Q: The target is an Hpt protein from Alphaproteobacteria, and the binder is a nanobody. How does the starting design sit on it?

Target: MRGSNHAKLFEERDVSVGPTPVDLKHLSRQTMGDQALALEVLGMFRRQTEGLGERIRTSDLQSRREMAHALVGSARGVGAMEIAACAAGIEKEPADEESIMRLVSLIHEANEFISELS

Starting nanobody: EVQLVESGGGVVQPGGSLRLSCAASGFTSNLYVMSWVRQAPGKGPEWVSSILDDGSITLYADSVKGRFTISRDNSKNTLYLQMNSLRPEDTALYYCAKWGFFTGDSEYSSQGTLVTVSS

Predicted complex (target, then binder):
């Protein structure tokens, strides 16, 4: 089977396919179209977020706010906008266990997506 | 209040060395990827280097690889940039940033520290 209909994920797309866990247009702008750098940045994000949702869940409320705040910045930087939005909500309501579980799921989805790019 | 204060800039000759420091306060810096970003006169910001929250991974722009070393001391809430073999094109205002890759989306300090490399 040929992958002839499989486009490079970092190349410009003329038609939006729908939301992905990482907004690749945003990332391309952030890295000035440098695909190798973009992959390194995503790798750093994956390493930073590995297990982070569980660490947030098991932390006291003040630590949850601090970790969530840091994650908002990282997620916006790489284009993980659903993660950023979820983290911002946890920062505001750190006792909300449903949002933390959603964050765990969103991180997993983003890191699966990133692993398929490399 | 979150503050990032850079220091250690100065005027050096090509081939010289400088060590920049960034003192962080008002937040727990060991929760963040920390970065150095520079801006030469009349140009946009240029990402220089980043370091993971626990220090285990470092990244460098191609223009500085082998010459610059980023490090952090989380017990002092401080970020460092050792700059060796400096060149005139390294002349810039250097900022530290929370997270901070290539963009203005990062939280920069308002100050920066100036590095001038000239003969």
């Amino acid at each position: 089977m040929r992958g002839s209909n499989h486009a490079k994920l970092f190349e410009e797309r003329d038609v939006s396919v729908g939301p992905t866990p990482v907004d690749l247009k945003h990332l391309s702008r952030q890295t000035m179209g440098d695909q190798a750098l973009a992959l390194e940045v995503l790798g750093m994000f994956r390493r930073q977020t590995e297990g982070l949702g569980e660490r947030i869940r098991t932390s006291d409320l003040q630590s949850r706010r601090e970790m969530a705040h840091a994650l908002v910045g990282s997620a916006r930087g790489v284009g993980a906008m659903e993660i950023a939005a979820c983290a911002a909500g946890i920062e505001k309501e750190p006792a909300d266990e449903e949002s933390i579980m959603r964050l765990v799921s969103l991180i997993h989805e983003a890191n699966e997506f990133i692993s398929e790019l490399s | 209040e979150v503050q990032l204060v850079e220091s250690g800039g100065g005027v050096v000759q090509p081939g010289g060395s400088l060590r920049l420091s960034c003192a962080a306060s008002g937040f727990t810096s060991n929760l963040y990827v920390m970065s150095w970003v520079r801006q030469a006169p009349g140009k946009g910001p240029e990402w220089v280097s980043s370091i993971l929250d626990d220090g285990s991974i470092t990244l460098y722009a191609d223009s500085v690889k082998g010459r610059f070393t980023i490090s952090r001391d989380n017990s002092k809430n401080t970020l460092y940039l050792q700059m060796n073999s400096l060149r005139p094109e390294d002349t810039a205002l250097y900022y530290c940033a929370k997270w901070g890759f290539f963009t203005g989306d990062s939280e920069y300090s308002s100050q920066g520290t100036l590095v001038t490399v000239s003969s």

A: It lies across a mostly helical surface. Binder V33, S50, L59 and F101 gather around target M44, while binder W99 covers target G73, S74, G77 and V78. Numbering is sequential along each chain, not by an antibody scheme. Every structure and outcome here is predicted, and none is measured.

Q: Binder T28 grazes target E66, and binder F101 rests on target V41 and M44. Would T28K+F101Q make a stronger or weaker candidate?

A: Weaker, by prediction. The mutant has no reliable pose. Losing an aromatic ring from a nonpolar patch may be the cost, but the two mutations cannot be separated.

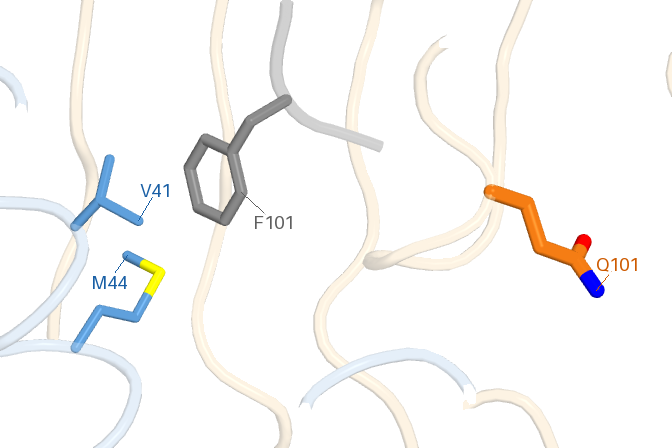
F101Q beside target V41 and M44, with the old side chain gray, the new one orange and target residues blue. Only one of the repeated predictions is pictured each time, with dashes for its possible hydrogen bonds; the text goes by what most predictions agree on, which may be fewer bonds.

Q: Binder Y32, in CDR1, sits on target A70, and binder D105 brushes target Q30. How does Y32H+D105E change affinity?

A: It is predicted to raise it, and this mutant becomes the baseline. H32 touches target H69 as well as A70, while E105 makes no lasting contact. Binder T28 and K98 gain hydrogen bonds to target E66 and H69, respectively. The smaller ring may let the loops settle closer, though either mutation could contribute.

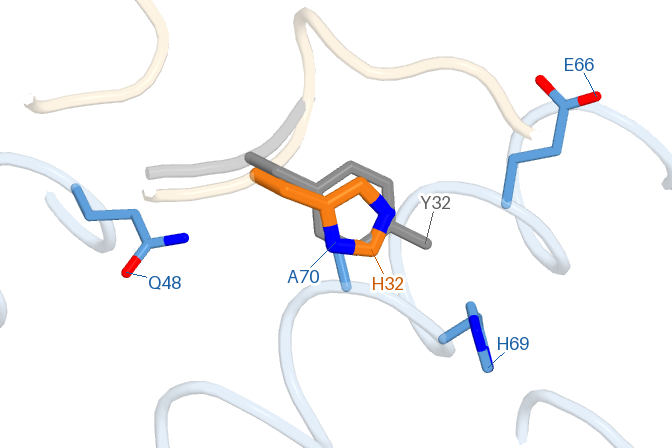
Y32H with target E66, H69 and A70.

Q: Binder L31 lies against target E66 and M67, and binder I57 against target M44 and R47. Does L31M+I57L leave affinity intact?

A: No, predicted affinity drops sharply. No dependable pose emerges. Both mutations stay hydrophobic, which suggests that shape matters at one or both sites.

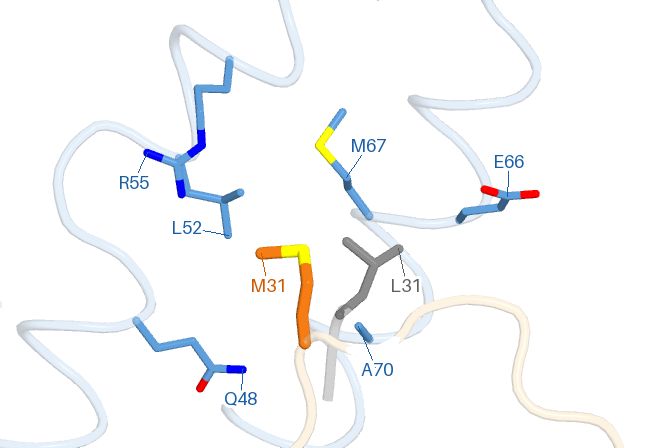
L31M with target E66, M67 and A70.

Q: L31Y+S56Y replaces that same leucine and a serine that just reaches target R47. Tighter, looser or the same binding?

A: Much looser, as modelled. The mutant cannot be placed with confidence, so contacts do not explain the loss.

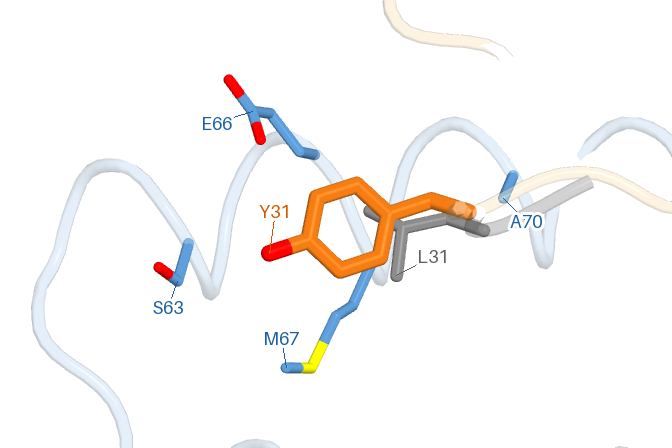
L31Y with target S63, E66, M67 and A70.

Q: Binder W99, in CDR3, now covers target V41, S74, G77 and V78. Does binding go down with W99E?

A: Yes, it is predicted to fall steeply, with no settled pose. Small residues on a helix leave room for a broad ring, and glutamate probably covers that surface poorly while bringing charge near the valines.

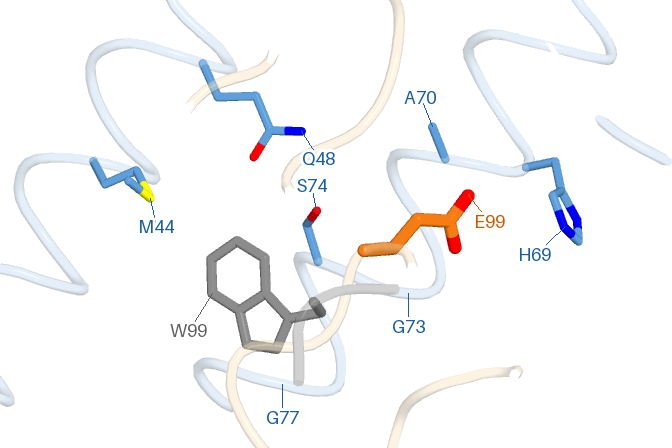
W99E with target G73, S74 and G77.

Q: Binder I57 meets target M44 and R47, while binder T103 has no regular partner. Is I57W+T103Q a stronger or weaker candidate?

A: Weaker, the prediction suggests. W57 adds target G43 and Q103 skims target Q30, but binder T28 loses its hydrogen bond to target E66. Extra bulk on one side may shift the fit on the other.

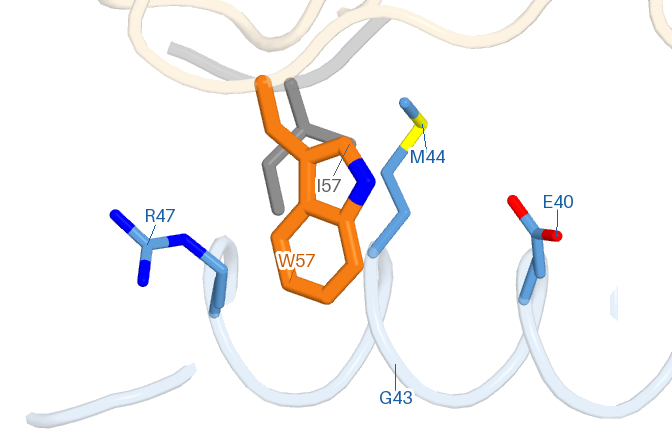
I57W with target G43, M44 and R47.

Q: Binder V33 touches target M44. What does V33I do to affinity?

A: Computed affinity rises, and V33I joins the baseline. Isoleucine keeps target M44 and reaches Q48, so its extra carbon probably fills a small gap.

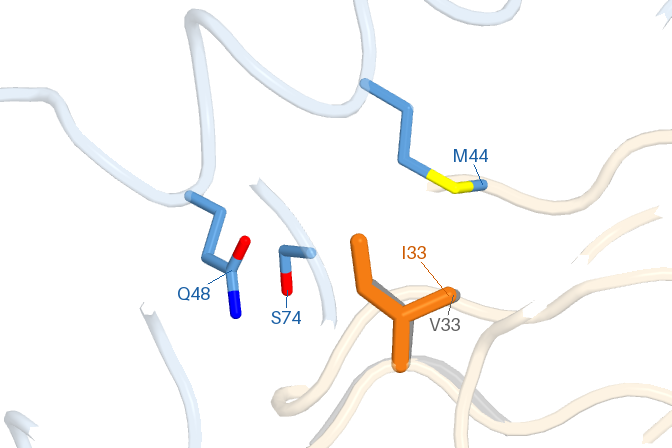
V33I with target M44, Q48 and S74.

Q: Binder S29 has no stable target contact, and binder S56 only brushes target R47. Does S29F+S56Y leave affinity where it is?

A: No, predicted affinity increases, and both mutations carry forward. Y56 lies against target R47, F29 finds no steady partner, and binder H32 loses target H69. Aromatic rings pair well with arginine, a plausible reason, although an indirect effect of F29 is possible.

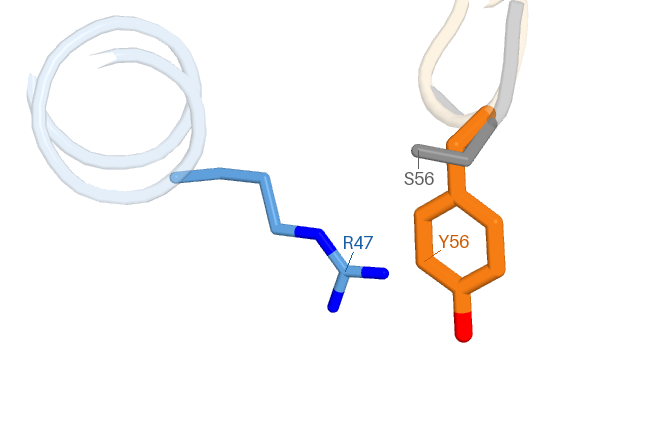
S56Y with target R47.

Q: Binder L59, just past CDR2, contacts target E40, V41 and M44. What is the verdict on L59Y: tighter, looser or the same?

A: Far looser, by prediction. Y59 keeps target E40 and M44 but loses V41. Binder L52, Y56 and F101 also lose target Q48, R47 and T31, respectively. The ring may be too large, nudging the nanobody out of position.

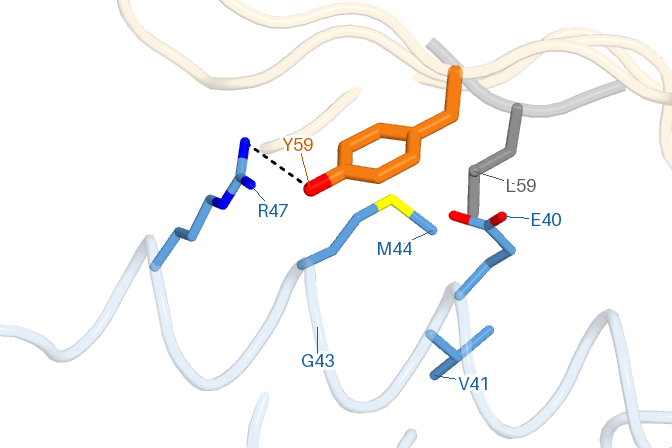
L59Y with target E40, V41 and M44.

Q: Binder L31 still rests on target E66 and M67. Does binding fall with L31Y alone?

A: No, modelled binding stays about level, and the baseline keeps leucine. Y31 holds both contacts, though binder F101 loses target T31. Each tyrosine of L31Y+S56Y is thus acceptable in this background, so the earlier loss seems to depend on the surrounding sequence.

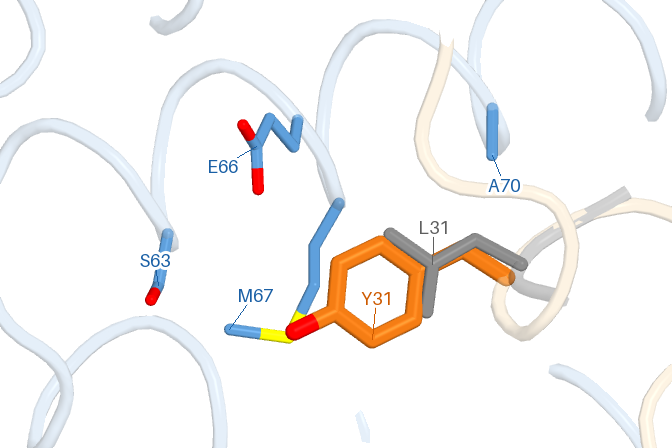
L31Y with target S63, E66, M67 and A70.

Q: Binder D53 grazes target Q48, and binder I57 sits on target M44 and R47. Would D53R+I57E be stronger or weaker?

A: Much weaker, as computed. There is no trustworthy pose. Glutamate may sacrifice nonpolar contact with target M44, and the new arginine may be repelled by target R47.

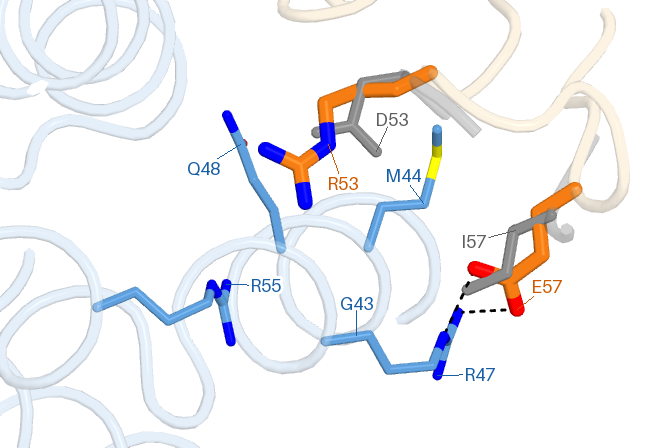
D53R+I57E with target M44, R47 and Q48.

Q: Binder L31 touches target E66 and M67, and binder I33 touches target M44 and Q48. How does L31I+I33R change affinity?

A: It is expected to lower it greatly. The placement is uncertain, but a long, charged arginine beside target M44 is a likely problem. L31I may contribute too.

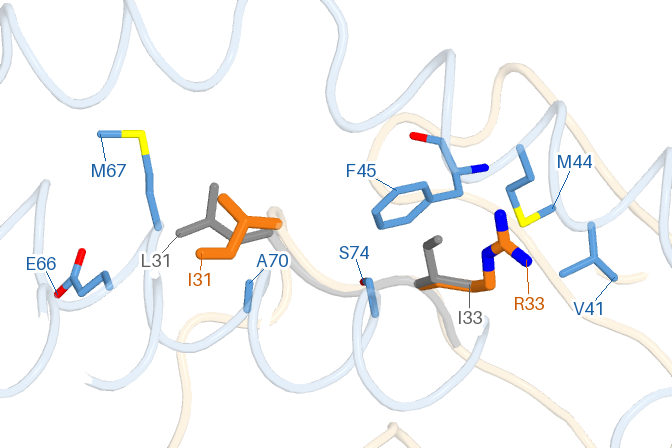
L31I+I33R with target M44, E66 and M67.

Q: H32Y+W99E changes the histidine on target A70 and the tryptophan over target V41, S74, G77 and V78. Is affinity preserved?

A: No, predicted affinity falls heavily, and no clear pose appears. W99E alone has a similar effect, so this says little about restoring tyrosine.

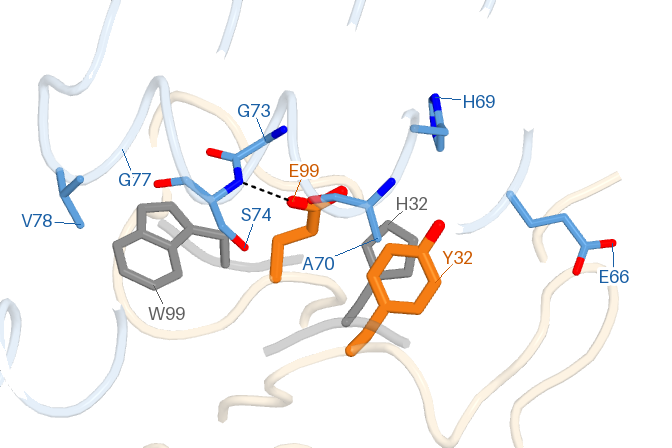
H32Y+W99E with target A70, S74, G77 and V78.

Q: L31I+W99E changes that tryptophan along with the leucine on target E66 and M67. Tighter, looser or the same?

A: Far looser in the model, again without a reliable pose. Losing the tryptophan is probably enough, masking any effect of L31I.

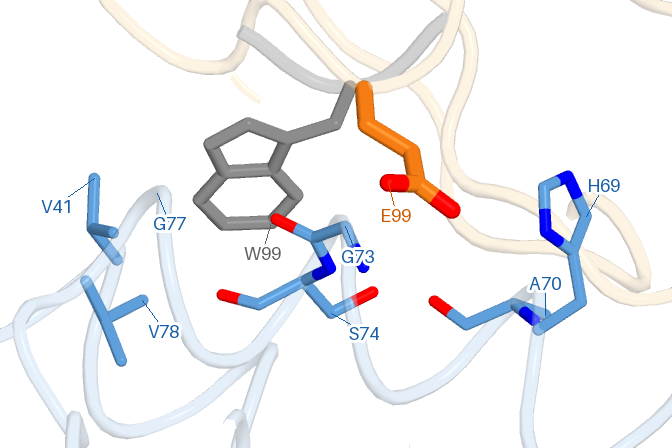
W99E with target V41, S74, G77 and V78.

Q: Binder I51 makes only glancing contact with target M44. Does binding go down after I51L?

A: Yes, predicted binding drops a long way. No convincing pose results, and so slight a contact does not explain why. This position usually faces into the nanobody, so its branching may support CDR2.

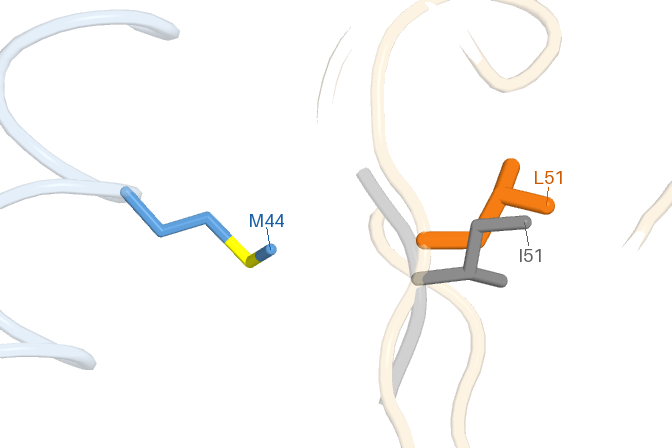
I51L with target M44.

Q: Binder L52 spans target M44, R47 and Q48, while binder L31 meets target E66 and M67. Is L31T+L52I a stronger or weaker candidate?

A: Much weaker, by prediction, and its pose is unresolved. Both new side chains branch close to the backbone and may reach the target less well, but neither can be singled out.

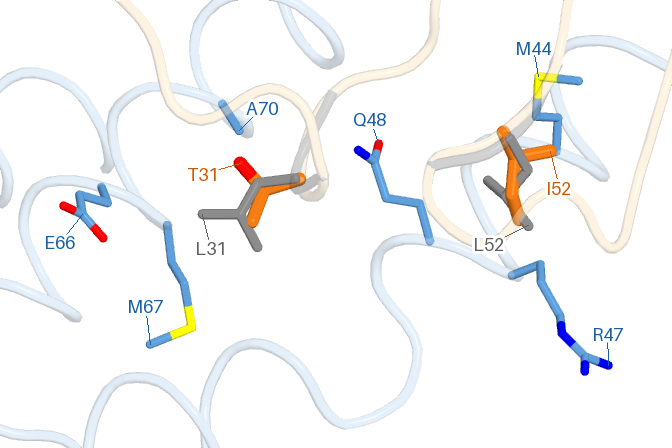
L31T+L52I with target M44, R47, Q48, E66 and M67.

Q: Binder H32 rests on target A70, and binder W99 on target V41, S74, G77 and V78. How does H32V+W99H affect affinity?

A: Computed affinity falls sharply. V32 hardly reaches target A70, and H99 touches only target G73. Binder F101 trades target T31 for M44, and binder F102 trades target M32 for V41. The smaller side chains seem to leave the helix poorly covered and let CDR3 shift.

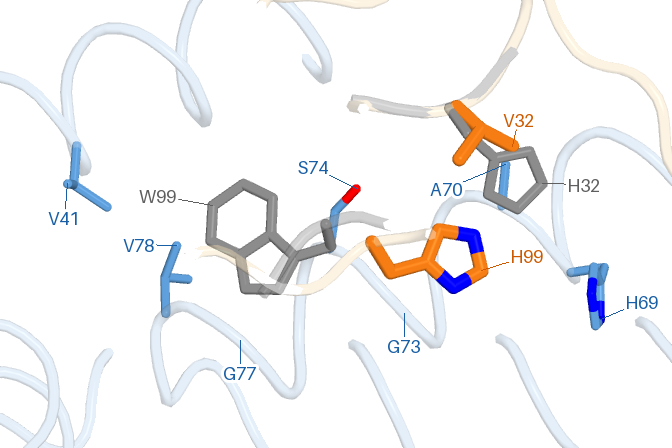
H32V+W99H with target A70, G73, S74, G77 and V78.

Q: Binder S50 now only skims target M44, and binder L52 lies on target M44, R47 and Q48. Does S50R+L52F leave affinity intact?

A: No, a large drop is predicted, with no firm pose. Both residues grow and one gains a charge, which may crowd the area around target M44.

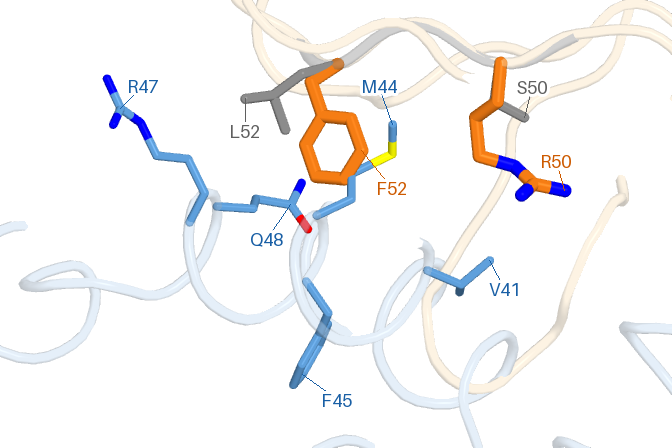
S50R+L52F with target M44, R47 and Q48.

Q: Which design ranks best overall?

A: The one carrying S29F+Y32H+V33I+S56Y+D105E. It is predicted to bind far better than the start, with a confidently modelled interface.

Its sequence: EVQLVESGGGVVQPGGSLRLSCAASGFTFNLHIMSWVRQAPGKGPEWVSSILDDGYITLYADSVKGRFTISRDNSKNTLYLQMNSLRPEDTALYYCAKWGFFTGESEYSSQGTLVTVSS

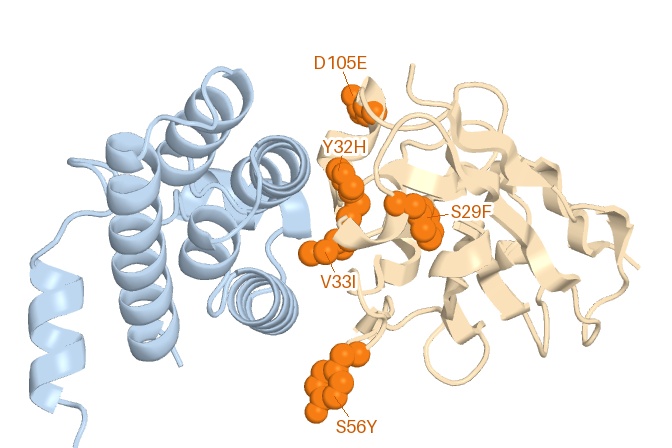
The whole final complex, with the target pale blue, the binder pale orange and side chains that differ from the start as orange spheres.

Q: What does this target want from a binder?

A: The predictions favor closely fitted aliphatic side chains around target M44, supplied by binder I33, L52, I57 and L59. They favor tryptophan at binder position 99, over target V41, S74, G77 and V78, with the rings of binder F101 and F102 on target Q30 and T31. At the edges, the preferred design puts binder Y56 against target R47, binder H32 on target A70 and binder K98 in a hydrogen bond with target H69.

Binder position 31 can take leucine or tyrosine, depending on context. The predictions argue against glutamate at binder position 99, tyrosine at 59 and even leucine at 51. Paired mutations also suggest avoiding new charge or large rings around target M44, where the favored increase in size is a single carbon.